# Binding a Pseudoalteromonas AIG2-like protein

The target is the gamma-glutamylcyclotransferase AIG2-like domain-containing protein from Pseudoalteromonas.

Target sequence: MTVYFNLAYGSNMSSNRLLARLPKAKRIGVAMVEGYKLAYHKKGFDDSGKCDAYYTGDKNDILLGVLYQITAEEKAILDQIEGPRYSICNLTVKHESGEHFDAYCYVANTLDHSLLPYDWYLQHVIAGAKEAQLPEHYVTKICQQVTQVDPDSERSQREFLIHKK

Starting minibinder sequence: LNYNGIVFNEEQLEEMAKIVKVLERERARVKKLKAASGGGENDKEYEKILEAIRAVLIILHAILDN

Predicted structure:
């Protein structure tokens, strides 16, 4: 039985969002990778920016996320959900225990630096970061990201309700 | 969410995004017509149209959430 380790560094850090999509996923814990930083310049199909694991090569740049163990079937589902504007990036991550995992994450292959994330999308990232108890300075940096208001107020209301628990 | 395991390519997703824009404009147009109708018999017809648009948009938003 083949399993994969997915580093969820964006909106899928939130267990409410991830488990709704992959109910059998197993949370392994917080993990980090050097040389990457969180960005919001992946071009979404909804005229907004989505998370990217932006490679800088600078060892002082740290990307944090939650490592999930998933089945091959679950990975196929997640690949479909993430869509054609992400590519798979294989990388070694350092788990909070000190153990290294051969993992993968989704990296943007289609960028638009003029787009901002929707406020509700950033809330998914914030909620996941807080749930994972990421360091306060990391969460603060996420909270400081400039957003745009979703012109579809009904979608916005629906998305914010996911975190009402 | 890819409906029933159907995989959509980039071109298909782009066309769906165009359909979302059309439906958003139609929703706005019908809301204006409903407001101008003053609650007459056409009000129920406009409500039915808005509910259908809402249902389709929910599905398309889920497919395009990536």
């Amino acid at each position: 039985m083949t399993v994969y380790f997915n580093l969820a560094y964006g909106s899928n850090m939130s267990s409410n969002r991830l488990l709704a999509r992959l109910p059998k996923a197993k949370r392994i814990g917080v993990a980090m990778v050097e040389g990457y930083k969180l960005a919001y310049h992946k071009k979404g199909f909804d005229d907004s920016g989505k998370c990217d694991a932006y490679y800088t090569g600078d060892k002082n740049d740290i990307l944090l996320g939650v490592l999930y163990q998933i089945t091959a079937e679950e990975k196929a589902i997640l690949d479909q959900i993430e869509g054609p504007r992400y590519s798979i990036c294989n990388l070694t991550v350092k788990h909070e225990s000190g153990e290294h995992f051969d993992a993968y994450c989704y990296v943007a292959n289609t960028l638009d630096h003029s787009l901002l994330p929707y406020d509700w999308y950033l809330q998914h990232v914030i909620a996941g970061a807080k749930e994972a108890q990421l360091p306060e300075h990391y969460v603060t940096k996420i909270c400081q990201q400039v957003t745009q208001v979703d012109p579809d107020s009904e979608r916005s209301q629906r998305e914010f309700l996911i975190h009402k628990k | 969410l890819n409906y029933n395991g159907i995989v959509f390519n980039e071109e298909q997703l782009e066309e769906m995004a165009k359909i979302v824009k059309v439906l958003e404009r139609e929703r706005a147009r019908v809301k204006k017509l409903k407001a101008a109708s003053g609650g007459g018999e056409n009000d129920k017809e406009y409500e039915k149209i808005l509910e259908a648009i809402r249902a389709v948009l929910i599905i398309l938003h889920a497919i395009l959430d990536n």

All structures and binding effects described here come from computation rather than measurement.

## The binder's N-terminal loop and helix 1

In round 1, with the starting design as the reference, is L1G a favourable substitution?

It is predicted to be neutral, so the reference stays. The binder's Leu1 only grazes target Ile81. Gly1 forms a backbone-to-backbone hydrogen bond with target Gln80, and binder Asn2 settles against Ile81, but these new contacts bring no clear advantage.

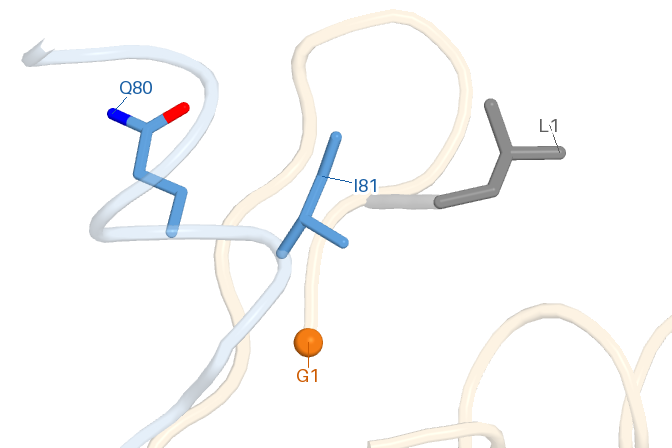
L1G beside target Gln80 and Ile81, with the old binder overlaid on the new pose, the old residue gray, the new one orange and target residues blue. In every panel, a dashed line is a polar contact in that particular model; the text goes by what most predictions agree on, which may be fewer bonds.

Is the L13E version in round 2 a better binder than the reference?

No, it is predicted to be far poorer. Leu13, in the binder's helix 1, rests against target Phe45 and Pro84. The variant cannot be placed reliably, so its contacts are unknown. A likely reason for the loss is that a charged glutamate gives up water at great cost against these nonpolar rings.

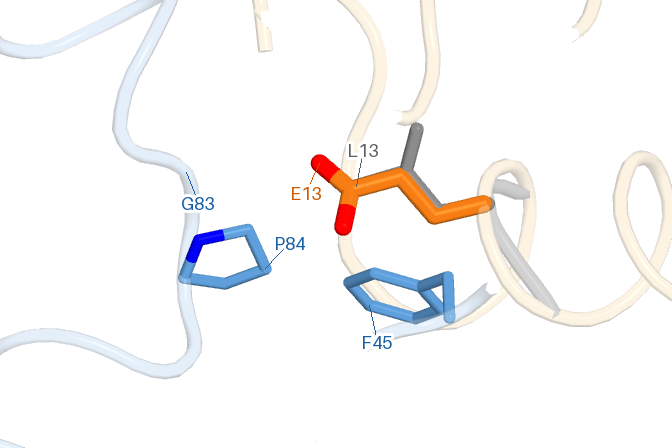
L13E overlaid on the reference pose, with target Phe45, Gly83 and Pro84.

What do E10K and K31Q do to affinity in round 3?

They lower predicted affinity sharply, leaving no trustworthy pose. In the reference, binder Glu10 lies against target Phe45 and Pro84 and forms a salt bridge with target Arg85. Further along helix 1, Lys31 pairs with target Glu154. Lys10 would probably repel the arginine and Gln31 cannot form a salt bridge, but their effects cannot be separated.

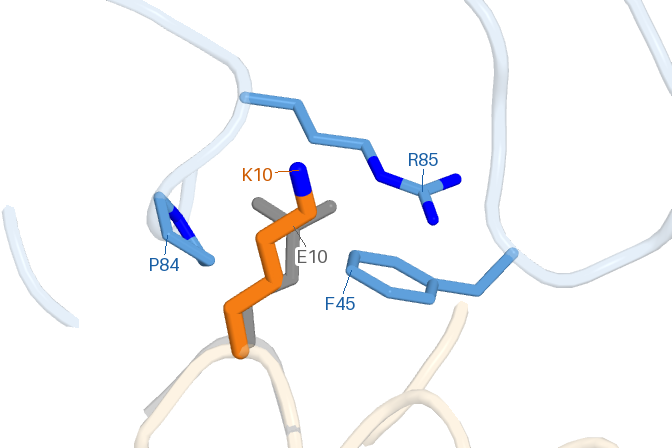
E10K overlaid on the reference pose, with target Phe45, Pro84 and Arg85.

Suppose round 4 swaps in G5D, V7I, E10K and K21Q. Is that an upgrade?

No, it is a large computed downgrade, with no dependable binding position. In the reference, binder loop residue Gly5 skims target Gln80, Val7 leans on it, and helix 1 residue Lys21 pairs with target Asp47. The substitutions remove the charge needed for that pair and again reverse the one facing target Arg85. E10K is a suspect in both this round and the previous one, though it is never tested alone.

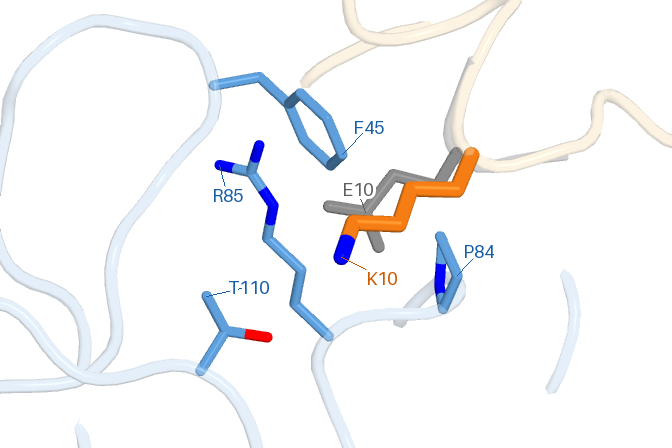
E10K overlaid on the reference pose, with target Phe45, Pro84, Arg85 and Thr110.

## The target's charged stretch from Asp152 to Arg158

Does H61Q, in round 5, favour binding?

Yes, it is predicted to be favourable, and this variant becomes the reference. His61, in binder helix 2, hydrogen bonds to target Asp152, Arg155 and Arg158. Gln61 keeps the bonds to Asp152 and Arg158 and still lies against Arg155. Elsewhere, binder Asp65 gains a salt bridge with target Lys50 but nears the like-charged target Asp46, and binder Glu10 loses its packing with target Pro84. The flexible amide may fit this polar site more easily, although the contacts alone do not explain the gain.

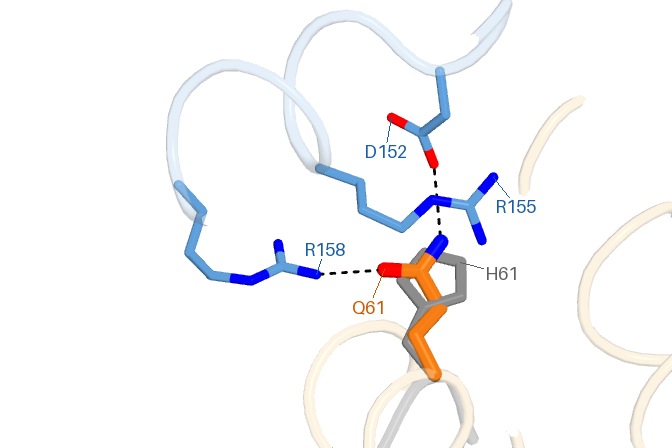
H61Q with target Asp152, Arg155 and Arg158.

Does the round 6 version, carrying L1E, N2D, E10D and Q61F, bind better than the reference?

No, it is modelled as a far poorer binder and has no reliable pose. Binder Leu1 and Asn2 have no lasting target contacts in the reference, and aspartate at position 10 preserves the charge facing target Arg85. Q61F is a plausible cause, since a phenyl ring cannot replace glutamine's hydrogen bonds, but the other substitutions may contribute.

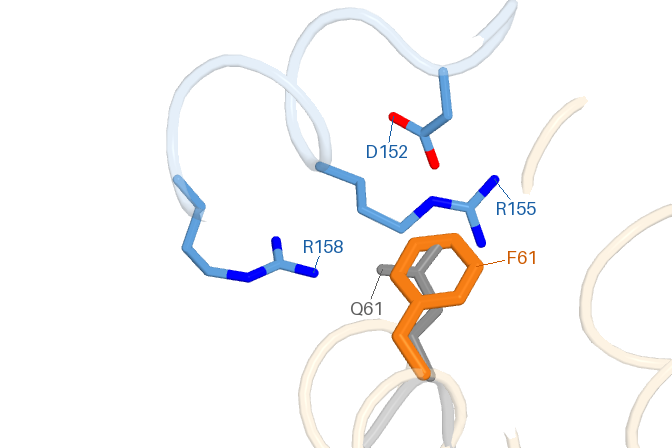
Q61F overlaid on the reference pose, with target Asp152, Arg155 and Arg158.

How does affinity respond to L1Q, N2I, R27Y and Q61A in round 7?

Computed affinity falls steeply, and no convincing complex emerges. Besides altering the loosely engaged N-terminus, this round removes binder Arg27, which reaches from helix 1 to form salt bridges with target Asp152 and Glu154. Alanine also lacks the hydrogen-bonding side chain of binder Gln61. Taking both partners from this charged patch probably hurts, though neither loss is isolated.

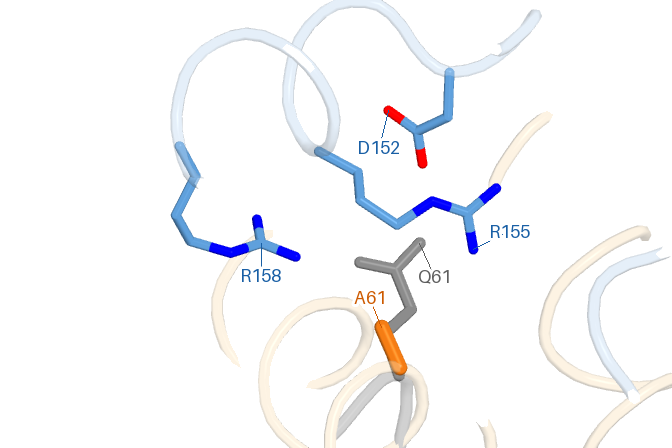
Q61A overlaid on the reference pose, with target Asp152, Arg155 and Arg158.

Would swapping in E24Q and R54E in round 8 be an upgrade?

Yes, it is a predicted upgrade, and both substitutions join the reference. In binder helix 1, Glu24 sits near the like charge of target Asp152, whereas neutral Gln24 touches that residue and hydrogen bonds to it. In helix 2, Arg54 makes only glancing contact with target Glu154, whereas Glu54 forms a salt bridge with target Arg158. Relieved repulsion, the new charge pair or both could account for the gain.

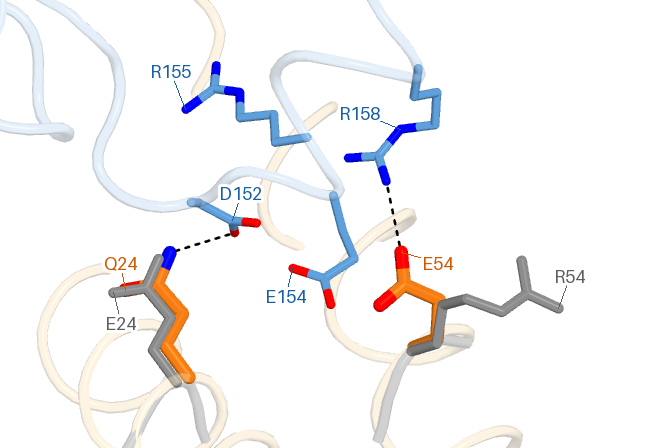
E24Q and R54E with target Asp152, Glu154, Arg155 and Arg158.

## Around the target's Phe45, Gln80 and Arg85

Is A17G a favourable substitution in round 9?

No, it is predicted to be unfavourable. Binder Ala17 and its glycine replacement both just brush target Phe45, so the contacts offer no explanation. Glycine's flexibility may make helix 1 less stable.

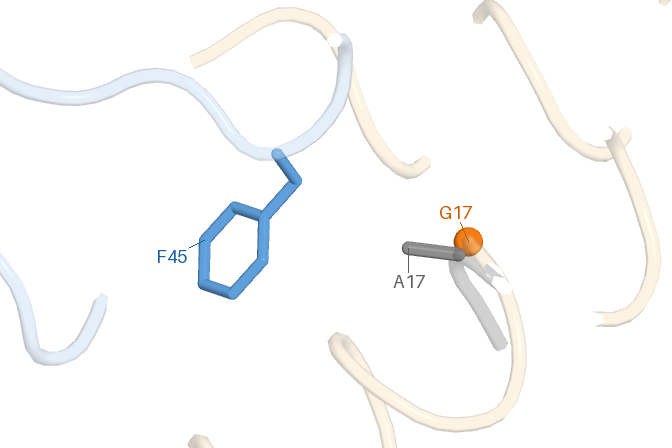
A17G with target Phe45.

In round 10, does V7S make a better binder than the reference?

No, the two are expected to be on par, and Val7 stays. Either side chain in this binder loop rests on target Gln80. With serine, the backbone of binder Gly5 also hydrogen bonds to Gln80, without evident benefit.

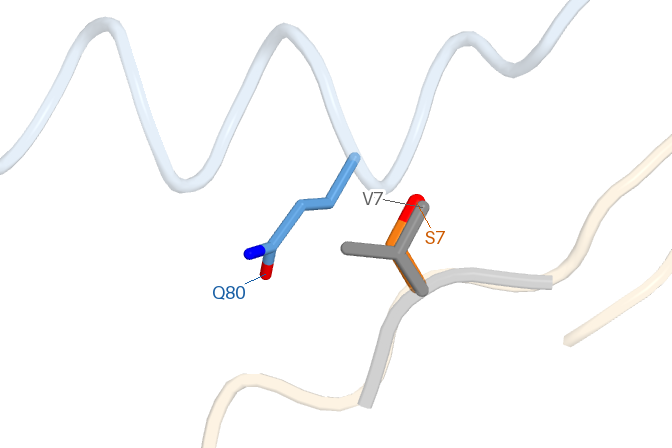
V7S with target Gln80.

What does E10D do to affinity in round 11?

Predicted affinity holds steady, and the reference keeps Glu10. The shorter aspartate retains the salt bridge with target Arg85 and the packing against target Phae45 and Pro84. It loses its packing against Arg85, and binder Asn66 loses a hydrogen bond to the backbone of target Ile81. Charge seems to matter more than length here, which suggests E10D alone does not explain round 6.

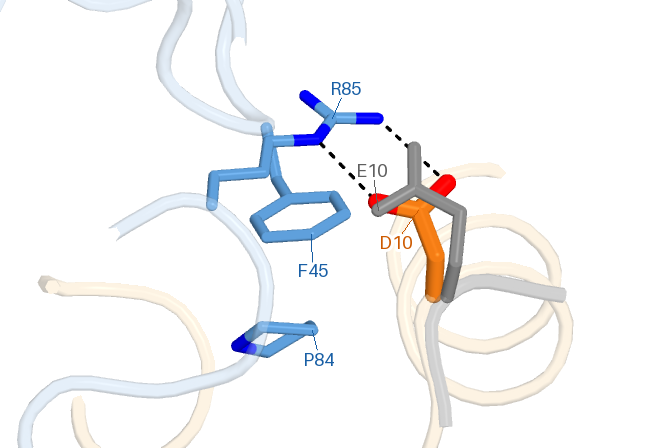
E10D with target Phe45, Pro84 and Arg85.

Suppose round 12 introduces E14Y and K31L. Is that an upgrade for binding?

No, it is a modelled downgrade. Binder Glu14, in helix 1, lies against target Phe45 and pairs with target Arg85, while Tyr14 hardly meets Phe45. Binder Leu31 gives up lysine's salt bridge with target Glu154. Binder Arg27 loses its bridge to Glu154 too, binder Glu54 sits near that like charge, and binder Asn66 loses its bond to target Ile81. The missing charge pairs probably matter, but the blame cannot be divided between the substitutions.

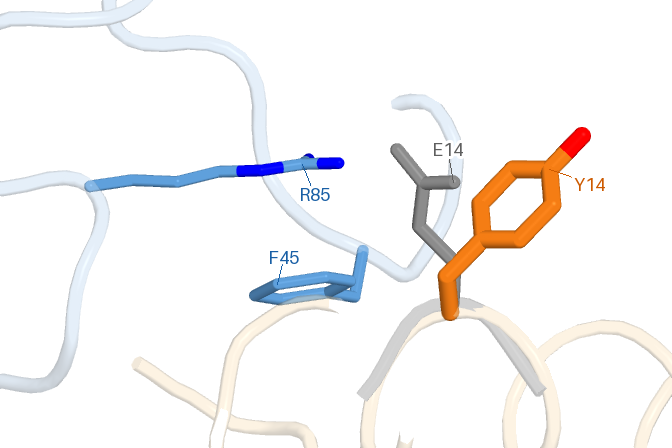
E14Y with target Phe45 and Arg85.

## The binder's loops and neighbouring helix positions

Are L1G, N2Y, V7S and D65S favourable together in round 13?

Yes, the set is predicted to be favourable and is carried into the reference. Binder Leu1 and Asn2 lack stable target contacts, whereas Gly1 hydrogen bonds backbone to backbone with target Gln80 and Ile81, and Tyr2 lies across target Ile77, Gln80 and Ile81. Binder Ser7, like valine, rests on Gln80.

In the binder's C-terminal loop, Asp65 pairs with target Arg17 and Lys50 but sits near the negative target Glu159. Ser65 trades all this for a backbone hydrogen bond to Lys50. Binder Asn66 exchanges its bond to the Ile81 backbone for packing there and a hydrogen bond to target Glu82. Since L1G and V7S are each neutral in earlier references, the tyrosine's broad surface or the rearranged C-terminus may supply the gain, though the substitutions could also cooperate.

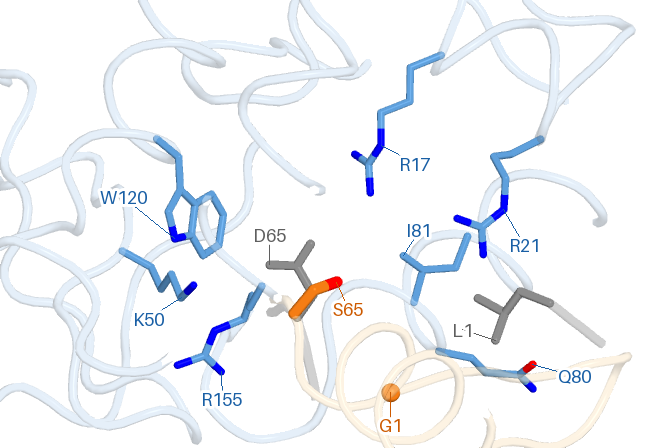
D65S and L1G with target residues including Arg17, Lys50, Gln80 and Ile81.

Is the E14R version in round 14 a better binder than the reference?

No, it is computed to be far poorer. Binder Glu14 contacts target Phe45 and forms a salt bridge with target Arg85. Arg14 loses both interactions and puts a positive charge beside Arg85. Turning attraction into repulsion would explain why this loss exceeds that of the variant carrying uncharged Tyr14.

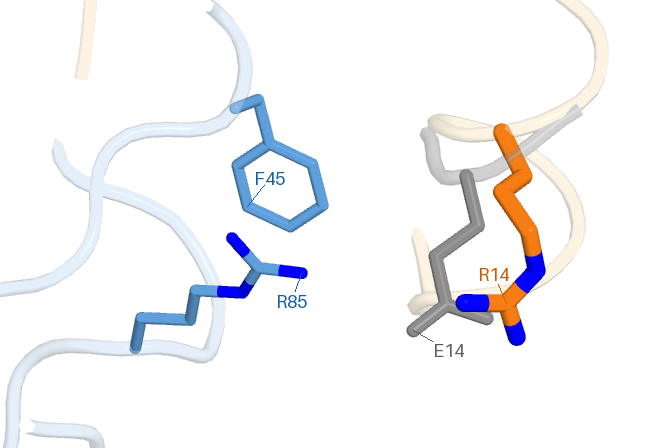
E14R with target Phe45 and Arg85.

What happens to affinity with A62K in round 15?

No meaningful change is predicted, and Ala62 stays. Neither side chain at this position in binder helix 2 keeps contact with the target, which is presumably why the added charge is tolerated.

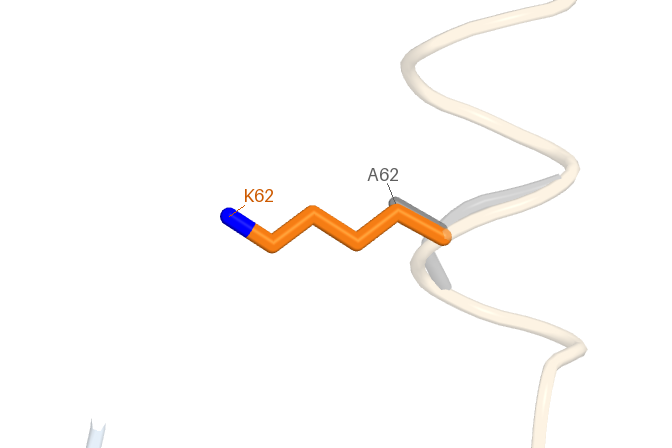
A62K, with no target residue near enough to draw.

Would swapping in N9T in round 16 be an upgrade?

No, the prediction is more of a wash, and the reference is unchanged. Binder loop residue Asn9 only skims target Pro84 and Thr9 has no consistent contact, so little appears to be at stake.

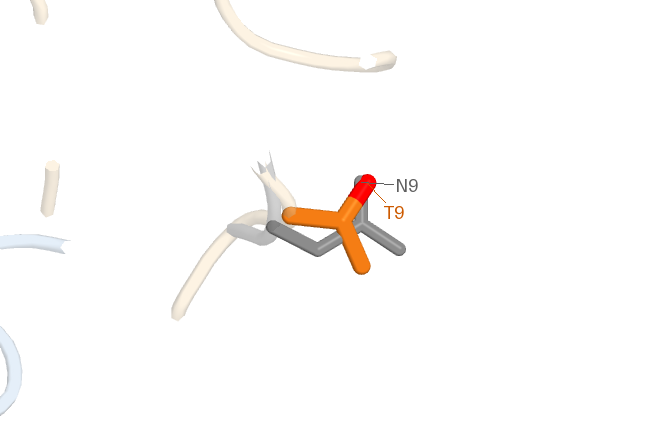
N9T, with no target residue near enough to draw.

## The interface as a whole

The best design is the round 13 variant, which carries L1G, N2Y, V7S, E24Q, R54E, H61Q and D65S. It is predicted to bind far better than the start, with a confidently modelled interface.

Its sequence: GYYNGISFNEEQLEEMAKIVKVLQRERARVKKLKAASGGGENDKEYEKILEAIEAVLIILQAILSN

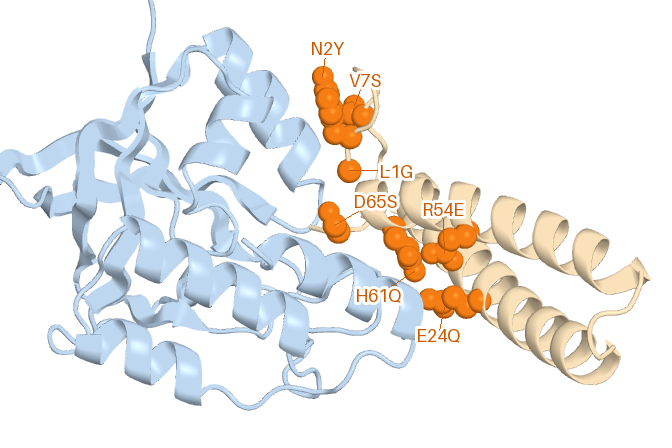
The final complex, with the target pale blue, the binder pale orange and side chains that differ from the start as orange spheres.

Around target Phe45 and Pro84, the predictions favour nonpolar packing from binder Leu13, with Leu64 also touching Phe45. Target Arg85 calls for acidic partners: glutamate or aspartate at binder position 10 and glutamate at 14. The best design also keeps binder Lys21 paired with target Asp47.

Along target Asp152 to Arg158, the predictions favour amides that can hydrogen bond at binder positions 24 and 61, positive side chains at 27 and 31 facing the target's acids, and glutamate at 54 facing Arg158. At the binder's ends, they favour Gly1 and Tyr2 against the target helix bearing Gln80, together with Ser65 and Asn66. Many of these preferences rest on grouped substitutions or on contacts alone. Binder positions 7, 9 and 62 tolerate the alternatives tried singly.

The predictions argue against an acid at binder position 13, positive charge facing target Arg85 and glycine at binder position 17. Less certainly, they also disfavour nonpolar side chains at binder position 61 and the loss of salt bridges to target Glu154.